Nanobody variants against the Pseudomonas aeruginosa TusC homolog

A phenylalanine at the end of a helix is the landmark of this site on the TusC homolog from Pseudomonas aeruginosa, and the starting nanobody gathers both framework and loop side chains around it. The structures and binding effects described here all come from computation, and none has been measured.

Target sequence: MSQSLLIISRQSPWSGPSAREALDIALAGGAFDLPVGMLFLDDGAFQLAPGQHPAHLQQKDLQANLQALPMFGVDDLYVSARSLRERGLAEERLALAVEVLDDQALRDLLQRYDQVITL

Starting nanobody: DVQLVESGGGLVQPGGSLRLSCAASGFTFERFIDGWFRQAPGKEREFIGTIYWDGRVLWYAVSEKGRFTISRDNSKNTLYLQMNSLRPEDTAVYYCARVNLGPSVGPSLYWGQGTLVTVSS

Predicted structure:
């Protein structure tokens, strides 16, 4: 019996501790061998900015730790297509391998998890 | 060095309550996530819930809704599991675990030895 958790990370790297806290929960879930996914939504999309993007220059330590997620068994990684477009982020140049989801796919994703927490 | 030690297990009647403790020692990290798990004989280890180092409960297993409460006392570096309305199917070895979130990349996972809870009429 597995209990799946989707973590929605909605804050930019520079708007307080929430981006780091979402990452902490995801890494711990992976370490506990729990089925954990992570969705980057709204300003959370800035966490995935490429190396030359202004947002990346402010929070390099966070992004290095995000890149560790697959090594700890957290492979179910998603980002909102709308959130990327609204922020000028190109999906082919993201710093982390994620599945890009349109709004309908996002709604479907939420239905697949037993629990969802938003940070 | 680092150690997690569970206590408070024992024999209890159905409908009863128990409070388990998990004492942490030797850890020098300020950021961590603690969890409670259990394993009944012949079954896979089962997740109960997790709590962030600042006392915020992050997630409970759906099946334990309302009966179990996780808390911690940072002055004693101790994690608790309050179990109410116990049933025979809650019989298991209960484990605490800690994921350290220190400055290095990636978490370090530690497990306690477990404490046995038997619920029997």
């Amino acid at each position: 019996m597995s209990q799946s958790l989707l973590i929605i990370s909605r804050q930019s790297p520079w708007s307080g501790p929430s981006a780091r806290e979402a990452l902490d929960i995801a890494l711990a879930g992976g370490a506990f061998d729990l089925p954990v996914g992570m969705l980057f939504l709204d300003d959370g999309a800035f966490q995935l900015a490429p190396g030359q993007h202004p947002a990346h220059l402010q929070q390099k330590d966070l992004q290095a730790n995000l890149q560790a997620l697959p090594m700890f068994g957290v492979d179910d990684l998603y980002v909102s297509a709308r959130s990327l477009r609204e922020r000028g982020l190109a999906e082919e140049r993201l710093a982390l391998a994620v599945e890009v989801l349109d709004d309908q796919a996002l709604r479907d994703l939420l239905q697949r998890y037993d629990q969802v927490i938003t940070l | 060095d680092v150690q997690l030690v569970e206590s408070g297990g024992g024999l209890v009647q159905p409908g009863g309550s128990l409070r388990l403790s998990c004492a942490a020692s030797g850890f020098t990290f300020e950021r961590f996530i603690d969890g409670w798990f259990r394993q009944a004989p012949g079954k896979e280890r089962e997740f109960i819930g997790t709590i962030y180092w600042d006392g915020r409960v992050l997630w409970y297993a759906v099946s334990e809704k309302g009966r179990f409460t996780i808390s911690r006392d940072n002055s004693k570096n101790t994690l608790y599991l309050q179990m109410n309305s116990l049933r025979p199917e809650d019989t298991a070895v209960y484990y605490c675990a800690r994921v350290n979130l220190g400055p290095s990349v990636g978490p370090s996972l530690y497990w306690g030895q477990g404490t046995l809870v038997t619920v029997s009429s």

Numbering runs sequentially along each chain, without an antibody scheme. The landmark, target Phe32, lies against binder Phe37, Thr50, Ala97, Val99 and Leu109. Its helix continues back through nonpolar Ala31, Ala28, Leu27 and Ile25 to charged Asp24, Glu21 and Arg20. On one flank, CDR2 reaches the target's strands at Leu5 and Gln115; on the other, CDR3 reaches target Phe72. This design is the first running best.

1. Thr50Tyr/Trp59Tyr/Leu101Tyr replaces binder residues that rest on target Phe32, on Leu5, Leu34 and Gln115, and on Asp24, respectively. The variant is predicted to roughly preserve affinity and is not kept. Tyr50 adds target Leu5, Ala28 and a hydrogen bond to the Ile25 backbone, Tyr59 trades Leu34 for Gln3, and Tyr101 reaches Leu27. Lost packing, including that of binder Val62 and Val99, may offset these gains.

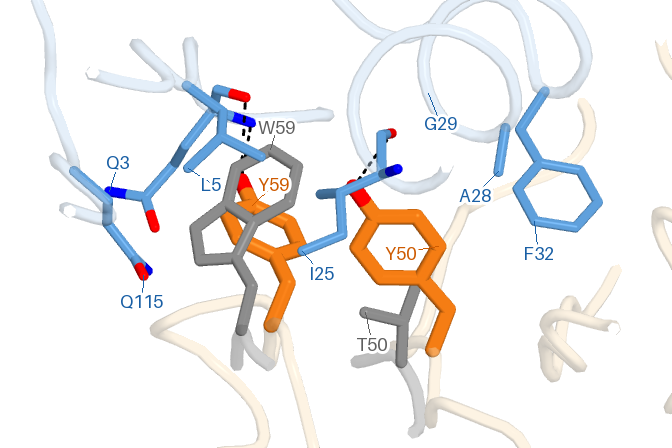
Trp59Tyr and Thr50Tyr near target Gln3, Leu5, Ile25 and Phe32, with old side chains gray, new ones orange and target residues blue. Only one of the repeated predictions is pictured each time, with dashes for its possible hydrogen bonds; the discussion ignores those that don't recur across predictions.

2. Leu58Ile/Gly106Asp changes a CDR2 leucine lying on target Ile25 and a CDR3 glycine that grazes Phe72. The pair seems to hurt modelled binding and is dropped. Both new residues keep the old contacts, but binder Tyr52 loses its hydrogen bond to target Asp24. Branching nearer the backbone at 58 may disturb CDR2, though losing a flexible glycine could also matter.

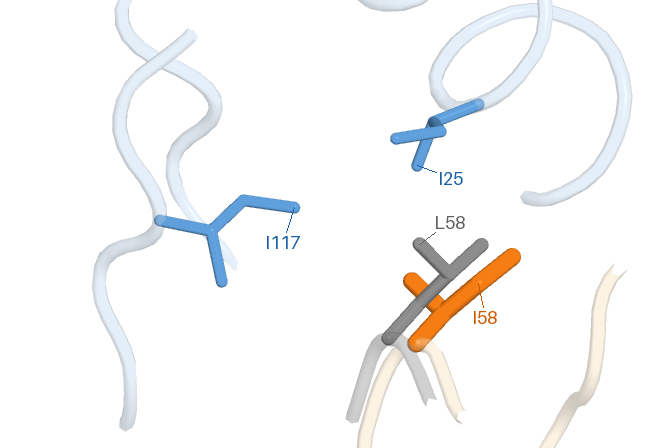
Leu58Ile beside target Ile25 and Ile117.

3. Thr50Leu/Tyr52Lys/Trp59Ser alters CDR2, where Thr50 meets target Phe32, Tyr52 covers Glu21 and hydrogen-bonds to Asp24, and Trp59 covers Leu5, Leu34 and Gln115. Predicted binding resembles that of the running best, which stays. Leu50 still meets target Phe32, Lys52 lies against Glu21, and Ser59 hydrogen-bonds to Gln115. New polar interactions may compensate for the lost aromatic surface.

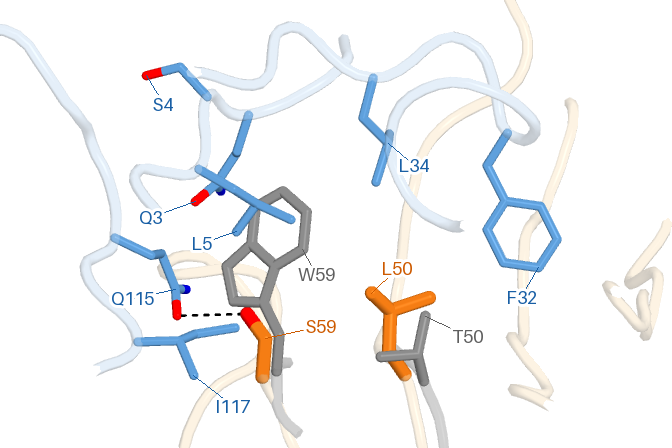
Trp59Ser and Thr50Leu with target Leu5, Phe32, Leu34 and Gln115.

4. Ser104Gly/Pro107Ile falls in CDR3, where the serine has no lasting contact and the proline sits on target Leu27, Ala31 and Phe72. Computed affinity improves slightly, and this becomes the running best. Ile107 keeps target Leu27 and Phe72 but gives up Ala31, while Gly104 brushes Asn65. Isoleucine may suit this nonpolar patch, or the freer loop may settle better; the effects cannot be separated.

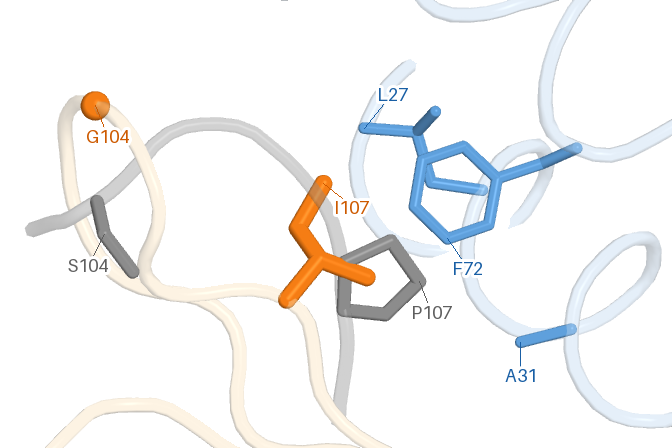
Pro107Ile and Ser104Gly with target Leu27, Ala31 and Phe72.

5. Tyr52Asp/Arg56His replaces the tyrosine on target Glu21 and Asp24 and the arginine that forms a salt bridge with Glu21. The prediction is a large impairment, and the pair is discarded. Neither new residue holds a contact, and binder Ile33 slips off target Asp24 and Ile25. Removing a positive charge while adding a negative one probably sets CDR2 against this acidic patch.

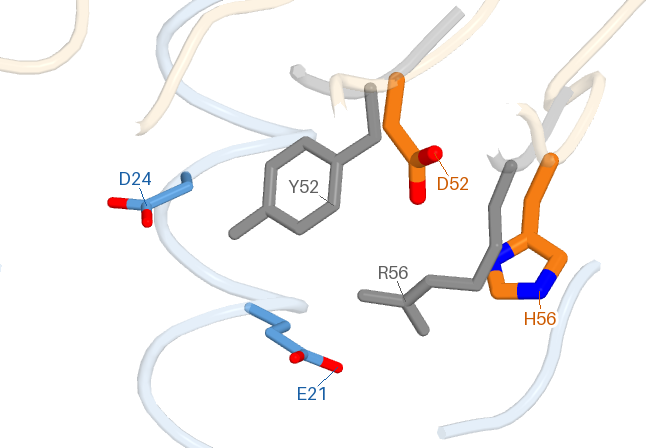
Tyr52Asp and Arg56His with target Glu21 and Asp24.

6. Asp34Val/Tyr52Lys changes a CDR1 aspartate that only grazes target Phe32, along with the tyrosine on Glu21 and Asp24. The variant is predicted to lower affinity sharply and is not kept. No reliable binding arrangement emerges, so its contacts cannot be read. Since Lys52 is tolerated in variant 3, suspicion falls on Val34, although the lysine has different neighbours here.

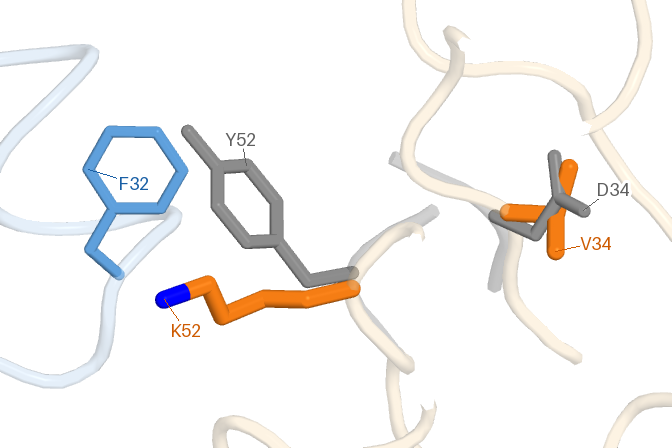
Tyr52Lys and Asp34Val with target Phe32, the old binder superimposed on the new pose.

7. Ile33Lys/Thr50Val/Pro103Lys replaces the CDR1 isoleucine on target Asp24, Ile25 and Ala28, the threonine on Phe32, and a CDR3 proline with no regular partner. Together these seem to hurt predicted binding badly and are dropped. The nanobody's placement becomes uncertain. Burying a charge at binder position 33 is a plausible cause, but it is not tested alone.

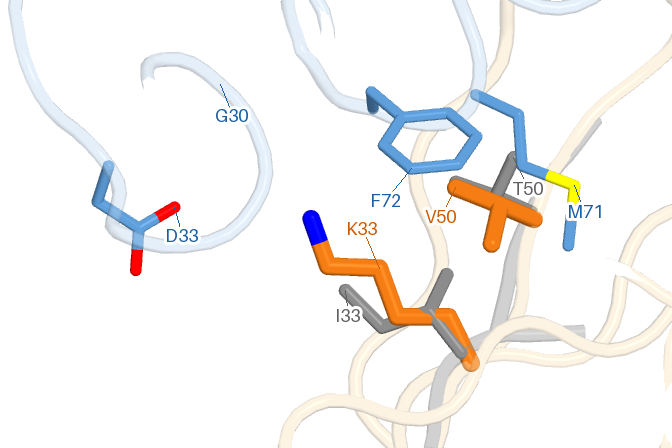
Ile33Lys and Thr50Val with target Gly30, Asp33, Met71 and Phe72, the old binder superimposed on the new pose.

8. Phe29Ser/Trp53Phe/Asn100Ala changes a residue in each CDR, none in sustained contact with the target. Predicted binding surpasses that of the running best, and all three mutations are carried forward. The new residues also stay clear, and binder Asp54 now approaches target Glu21, an unfavorable pairing. The contacts do not explain the gain; an effect on loop shape is possible.

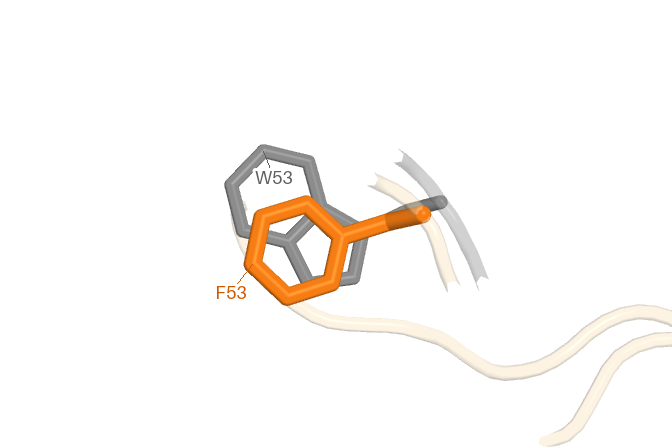
Trp53Phe, with no target residue near enough to draw.

9. Ile33Trp/Pro103Tyr/Leu109Phe puts aromatics where the binder meets target Asp24, Ile25 and Ala28, skims Asp61, and leans on Phe32, respectively. Expected affinity weakens greatly, and the running best stays. The complex has no dependable geometry. Tryptophan may be too large for the space over the helix, though crowding at target Phe32 could contribute.

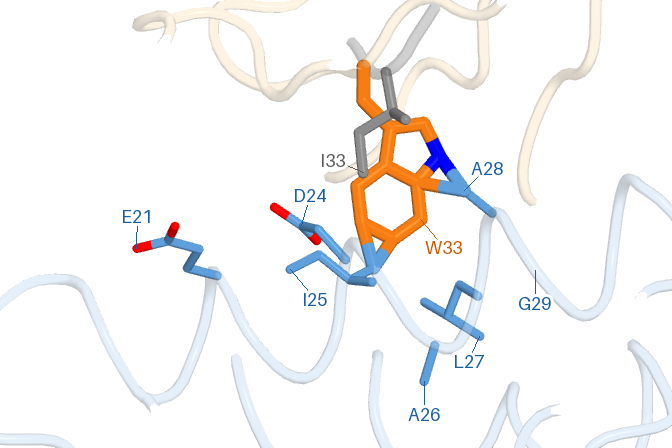
Ile33Trp with target Glu21, Asp24, Ile25 and Ala28.

10. Ala100Val/Leu101Phe/Gly104Ser reworks CDR3: Ala100 has no stable contact, Leu101 rests on target Asp24, and Gly104 now makes a backbone hydrogen bond with Asn65. The prediction is an improvement, making this the running best. Phe101 spans target Asp24 and Leu27, Val100 stays off the target, and the restored Ser104 only brushes Asn65. The ring's added nonpolar coverage may help, but Tyr101 also reaches Leu27 in variant 1 without net gain, so the accompanying mutations may matter.

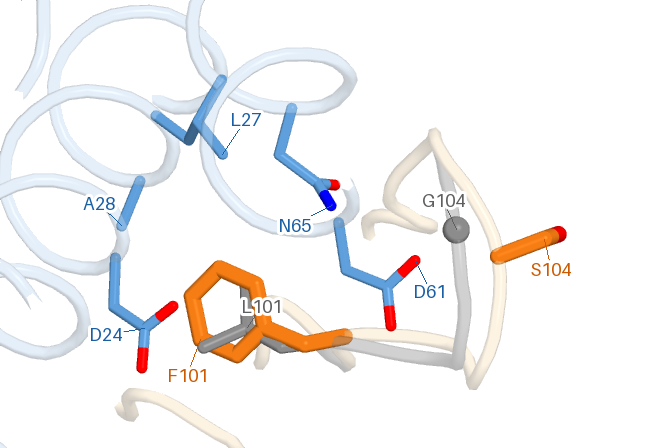
Leu101Phe and Gly104Ser with target Asp24, Leu27 and Asn65.

11. Trp59Ile/Ala97Met/Phe101His replaces the tryptophan now on target Leu5, Ile25 and Leu34, the alanine on Phe32, and the phenylalanine on Asp24 and Leu27. The variant is predicted to lower affinity greatly and is set aside. His101 hydrogen-bonds to target Arg20 and Asp24, but Ile59 reaches only Leu5 and Ile117. Met97 meets target Phe32 while binder Leu109 loses it, suggesting crowding. The added hydrogen bonds apparently cannot repay the altered packing.

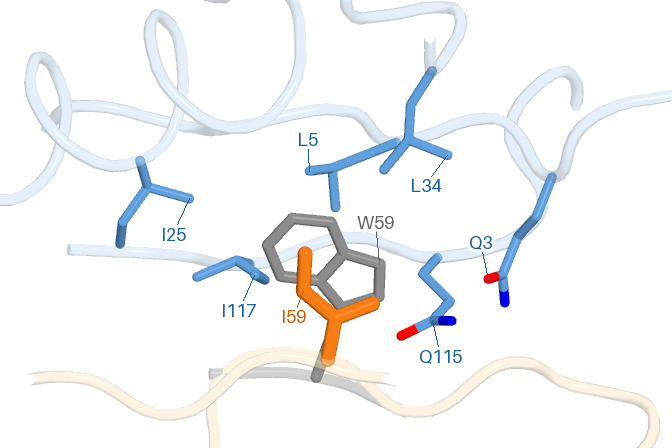
Trp59Ile among target Leu5, Ile25, Leu34 and Ile117.

12. Asp34Phe/Trp59Val/Ser104Gln changes the same tryptophan on target Leu5, Ile25 and Leu34, plus residues that graze Phe32 and Asn65. The combination seems to hurt modelled binding severely and is dropped. Val59 retains only target Leu5, Phe34 finds no partner, and Gln104 remains marginal. Binder Thr50 and Leu58 come off target Phe32 and Ile25, suggesting that CDR2 as a whole sits less well.

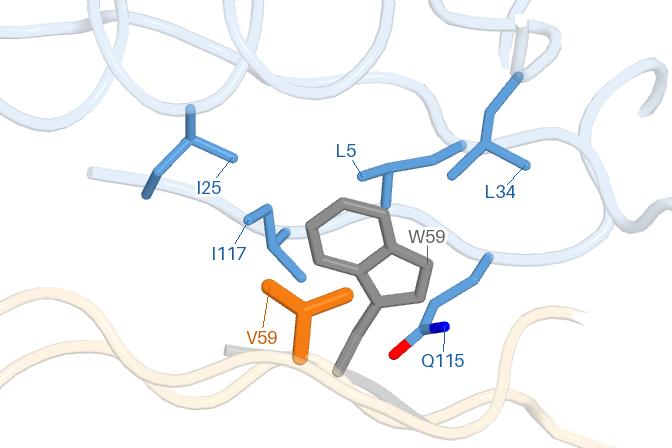
Trp59Val with target Leu5, Ile25, Leu34 and Gln115.

13. Thr50Ile/Tyr52Lys replaces the threonine on target Phe32 and the tyrosine on Glu21 and Asp24. Predicted binding trails far behind that of the running best, which stays. Ile50 keeps target Phe32 and Lys52 gains a salt bridge with Glu21, but the hydrogen bond to Asp24 goes and binder Trp59 leaves target Ile25. Given the tolerance in variant 3, the cost of Lys52 probably depends on positions 50 and 59, or Ile50 itself fits poorly.

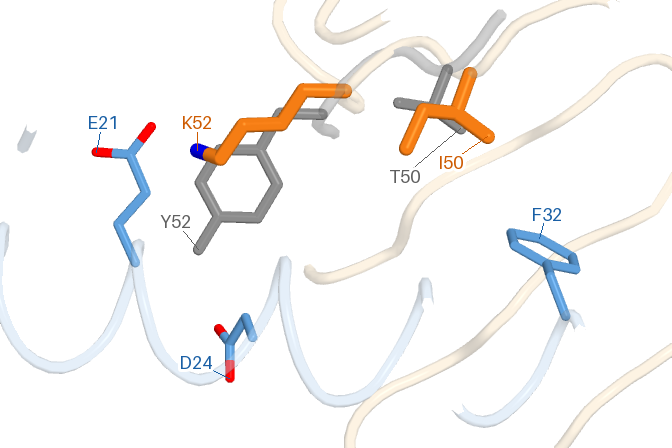
Tyr52Lys and Thr50Ile with target Glu21, Asp24 and Phe32.

14. Arg31His/Val105Leu/Ile107Trp changes an arginine that pairs with target Asp24 close to Arg20, a valine on Ala64, and the isoleucine on Leu27 and Phe72. Computed affinity weakens, and the variant is not kept. His31 hydrogen-bonds to target Asp24, Leu105 adds Asn65 and Ala68, and Trp107 adds Ala31. Losing the salt bridge may outweigh both the wider packing and the relief of repulsion from target Arg20.

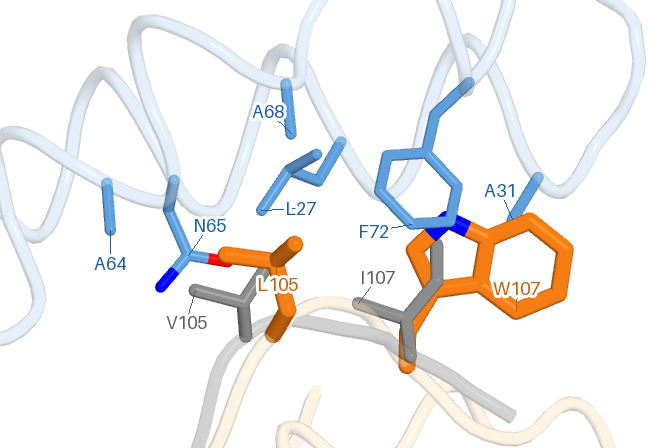
Ile107Trp and Val105Leu with target Leu27, Ala31, Ala64 and Phe72.

15. Asp34Ala/Trp59Ile/Val105Phe replaces the aspartate at the edge of target Phe32, the tryptophan on Leu5, Ile25 and Leu34, and the valine on Ala64. A large impairment is predicted, and the running best stands. Phe105 adds target Asn65 and Ala68, while Ile59 again covers only Leu5 and Ile117. Binder Thr50 and Leu58 lose their packing as in variant 12, which points to the shared positions, 34 and 59.

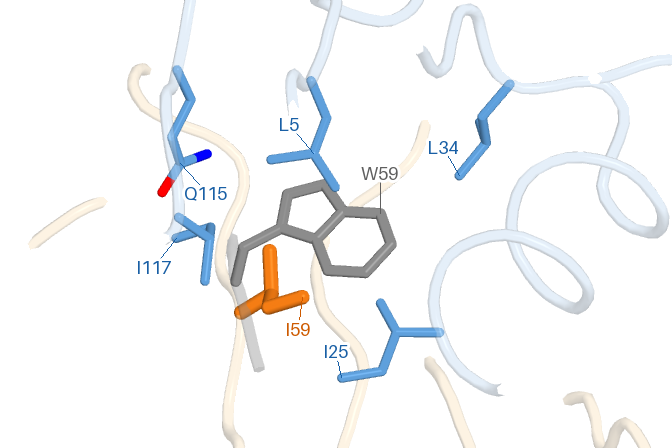
Trp59Ile with target Leu5, Ile25, Leu34 and Ile117.

16. Glu30Pro/Phe32Pro/Leu58Ile changes two CDR1 residues without lasting target contacts, including the binder's own Phe32, and the leucine on target Ile25. These seem to hurt predicted binding and are dropped. Ile58 keeps its contact and the prolines make none, but binder Arg31 loses its salt bridge, and Ile33 and Thr50 leave target Ile25 and Phe32. The prolines may distort CDR1, though Leu58Ile also accompanies the loss in variant 2.

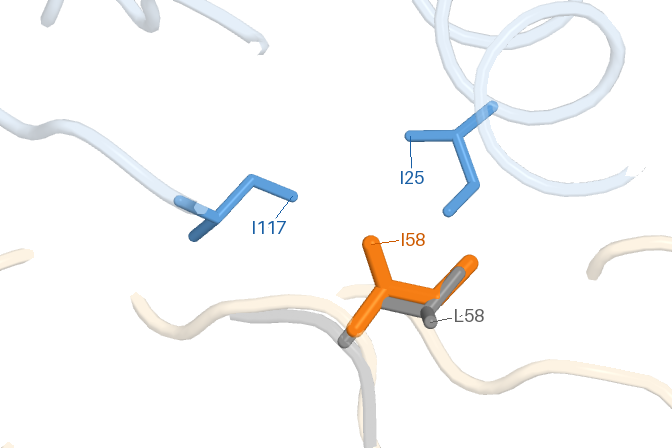
Leu58Ile with target Ile25 and Ile117.

The overall best is variant 10, which has a confidently modelled interface and is predicted to bind far better than the start. It carries Phe29Ser/Trp53Phe/Asn100Val/Leu101Phe/Pro107Ile, with position 104 back to serine.

Final nanobody: DVQLVESGGGLVQPGGSLRLSCAASGFTSERFIDGWFRQAPGKEREFIGTIYFDGRVLWYAVSEKGRFTISRDNSKNTLYLQMNSLRPEDTAVYYCARVVFGPSVGISLYWGQGTLVTVSS

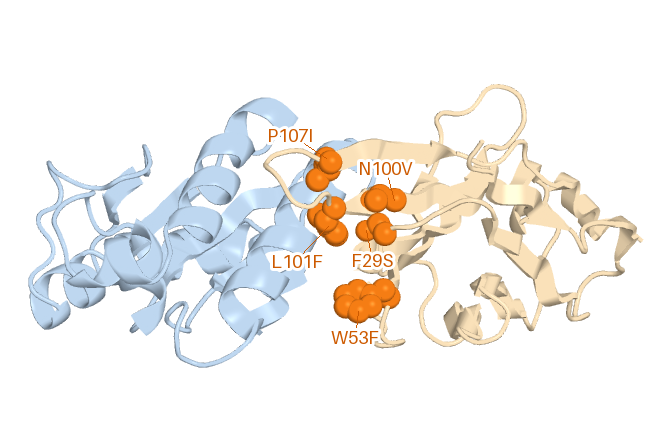
The whole final complex, with the target pale blue, the binder pale orange and side chains that differ from the start as orange spheres.

The predictions favor a close, largely nonpolar fit around target Phe32, supplied by binder Phe37, Thr50, Ala97, Val99 and Leu109, with Ile33 on the same helix and Phe47 on target Leu34. Position 50 accepts tyrosine or leucine in some combinations. In CDR3, the favored design has an aromatic at 101 and an aliphatic residue at 107, together covering target Leu27 and Phe72. Noncontacting positions 29, 53 and 100 also matter as a group.

At target Glu21 and Asp24, the predictions favor positive charges at binder 31 and 56, with a tyrosine at 52 that both packs and hydrogen-bonds. Toward the strands, they favor binder Leu58 and Trp59, backed by main-chain hydrogen bonds from Tyr60 and Val62. Size alone does not explain position 59: variants with hydrogen-bonding tyrosine or serine hold level, whereas all those with isoleucine or valine fall far behind.

The cautions all come from combined mutations. The predictions disfavor an acid at binder 52, charge or bulk at 33, branching next to the backbone at 58 or 59, prolines in CDR1, and replacing binder Asp34, despite its slight contact. Extra contacts at the rim are not expected to rescue binding once the central packing or salt bridges are disturbed.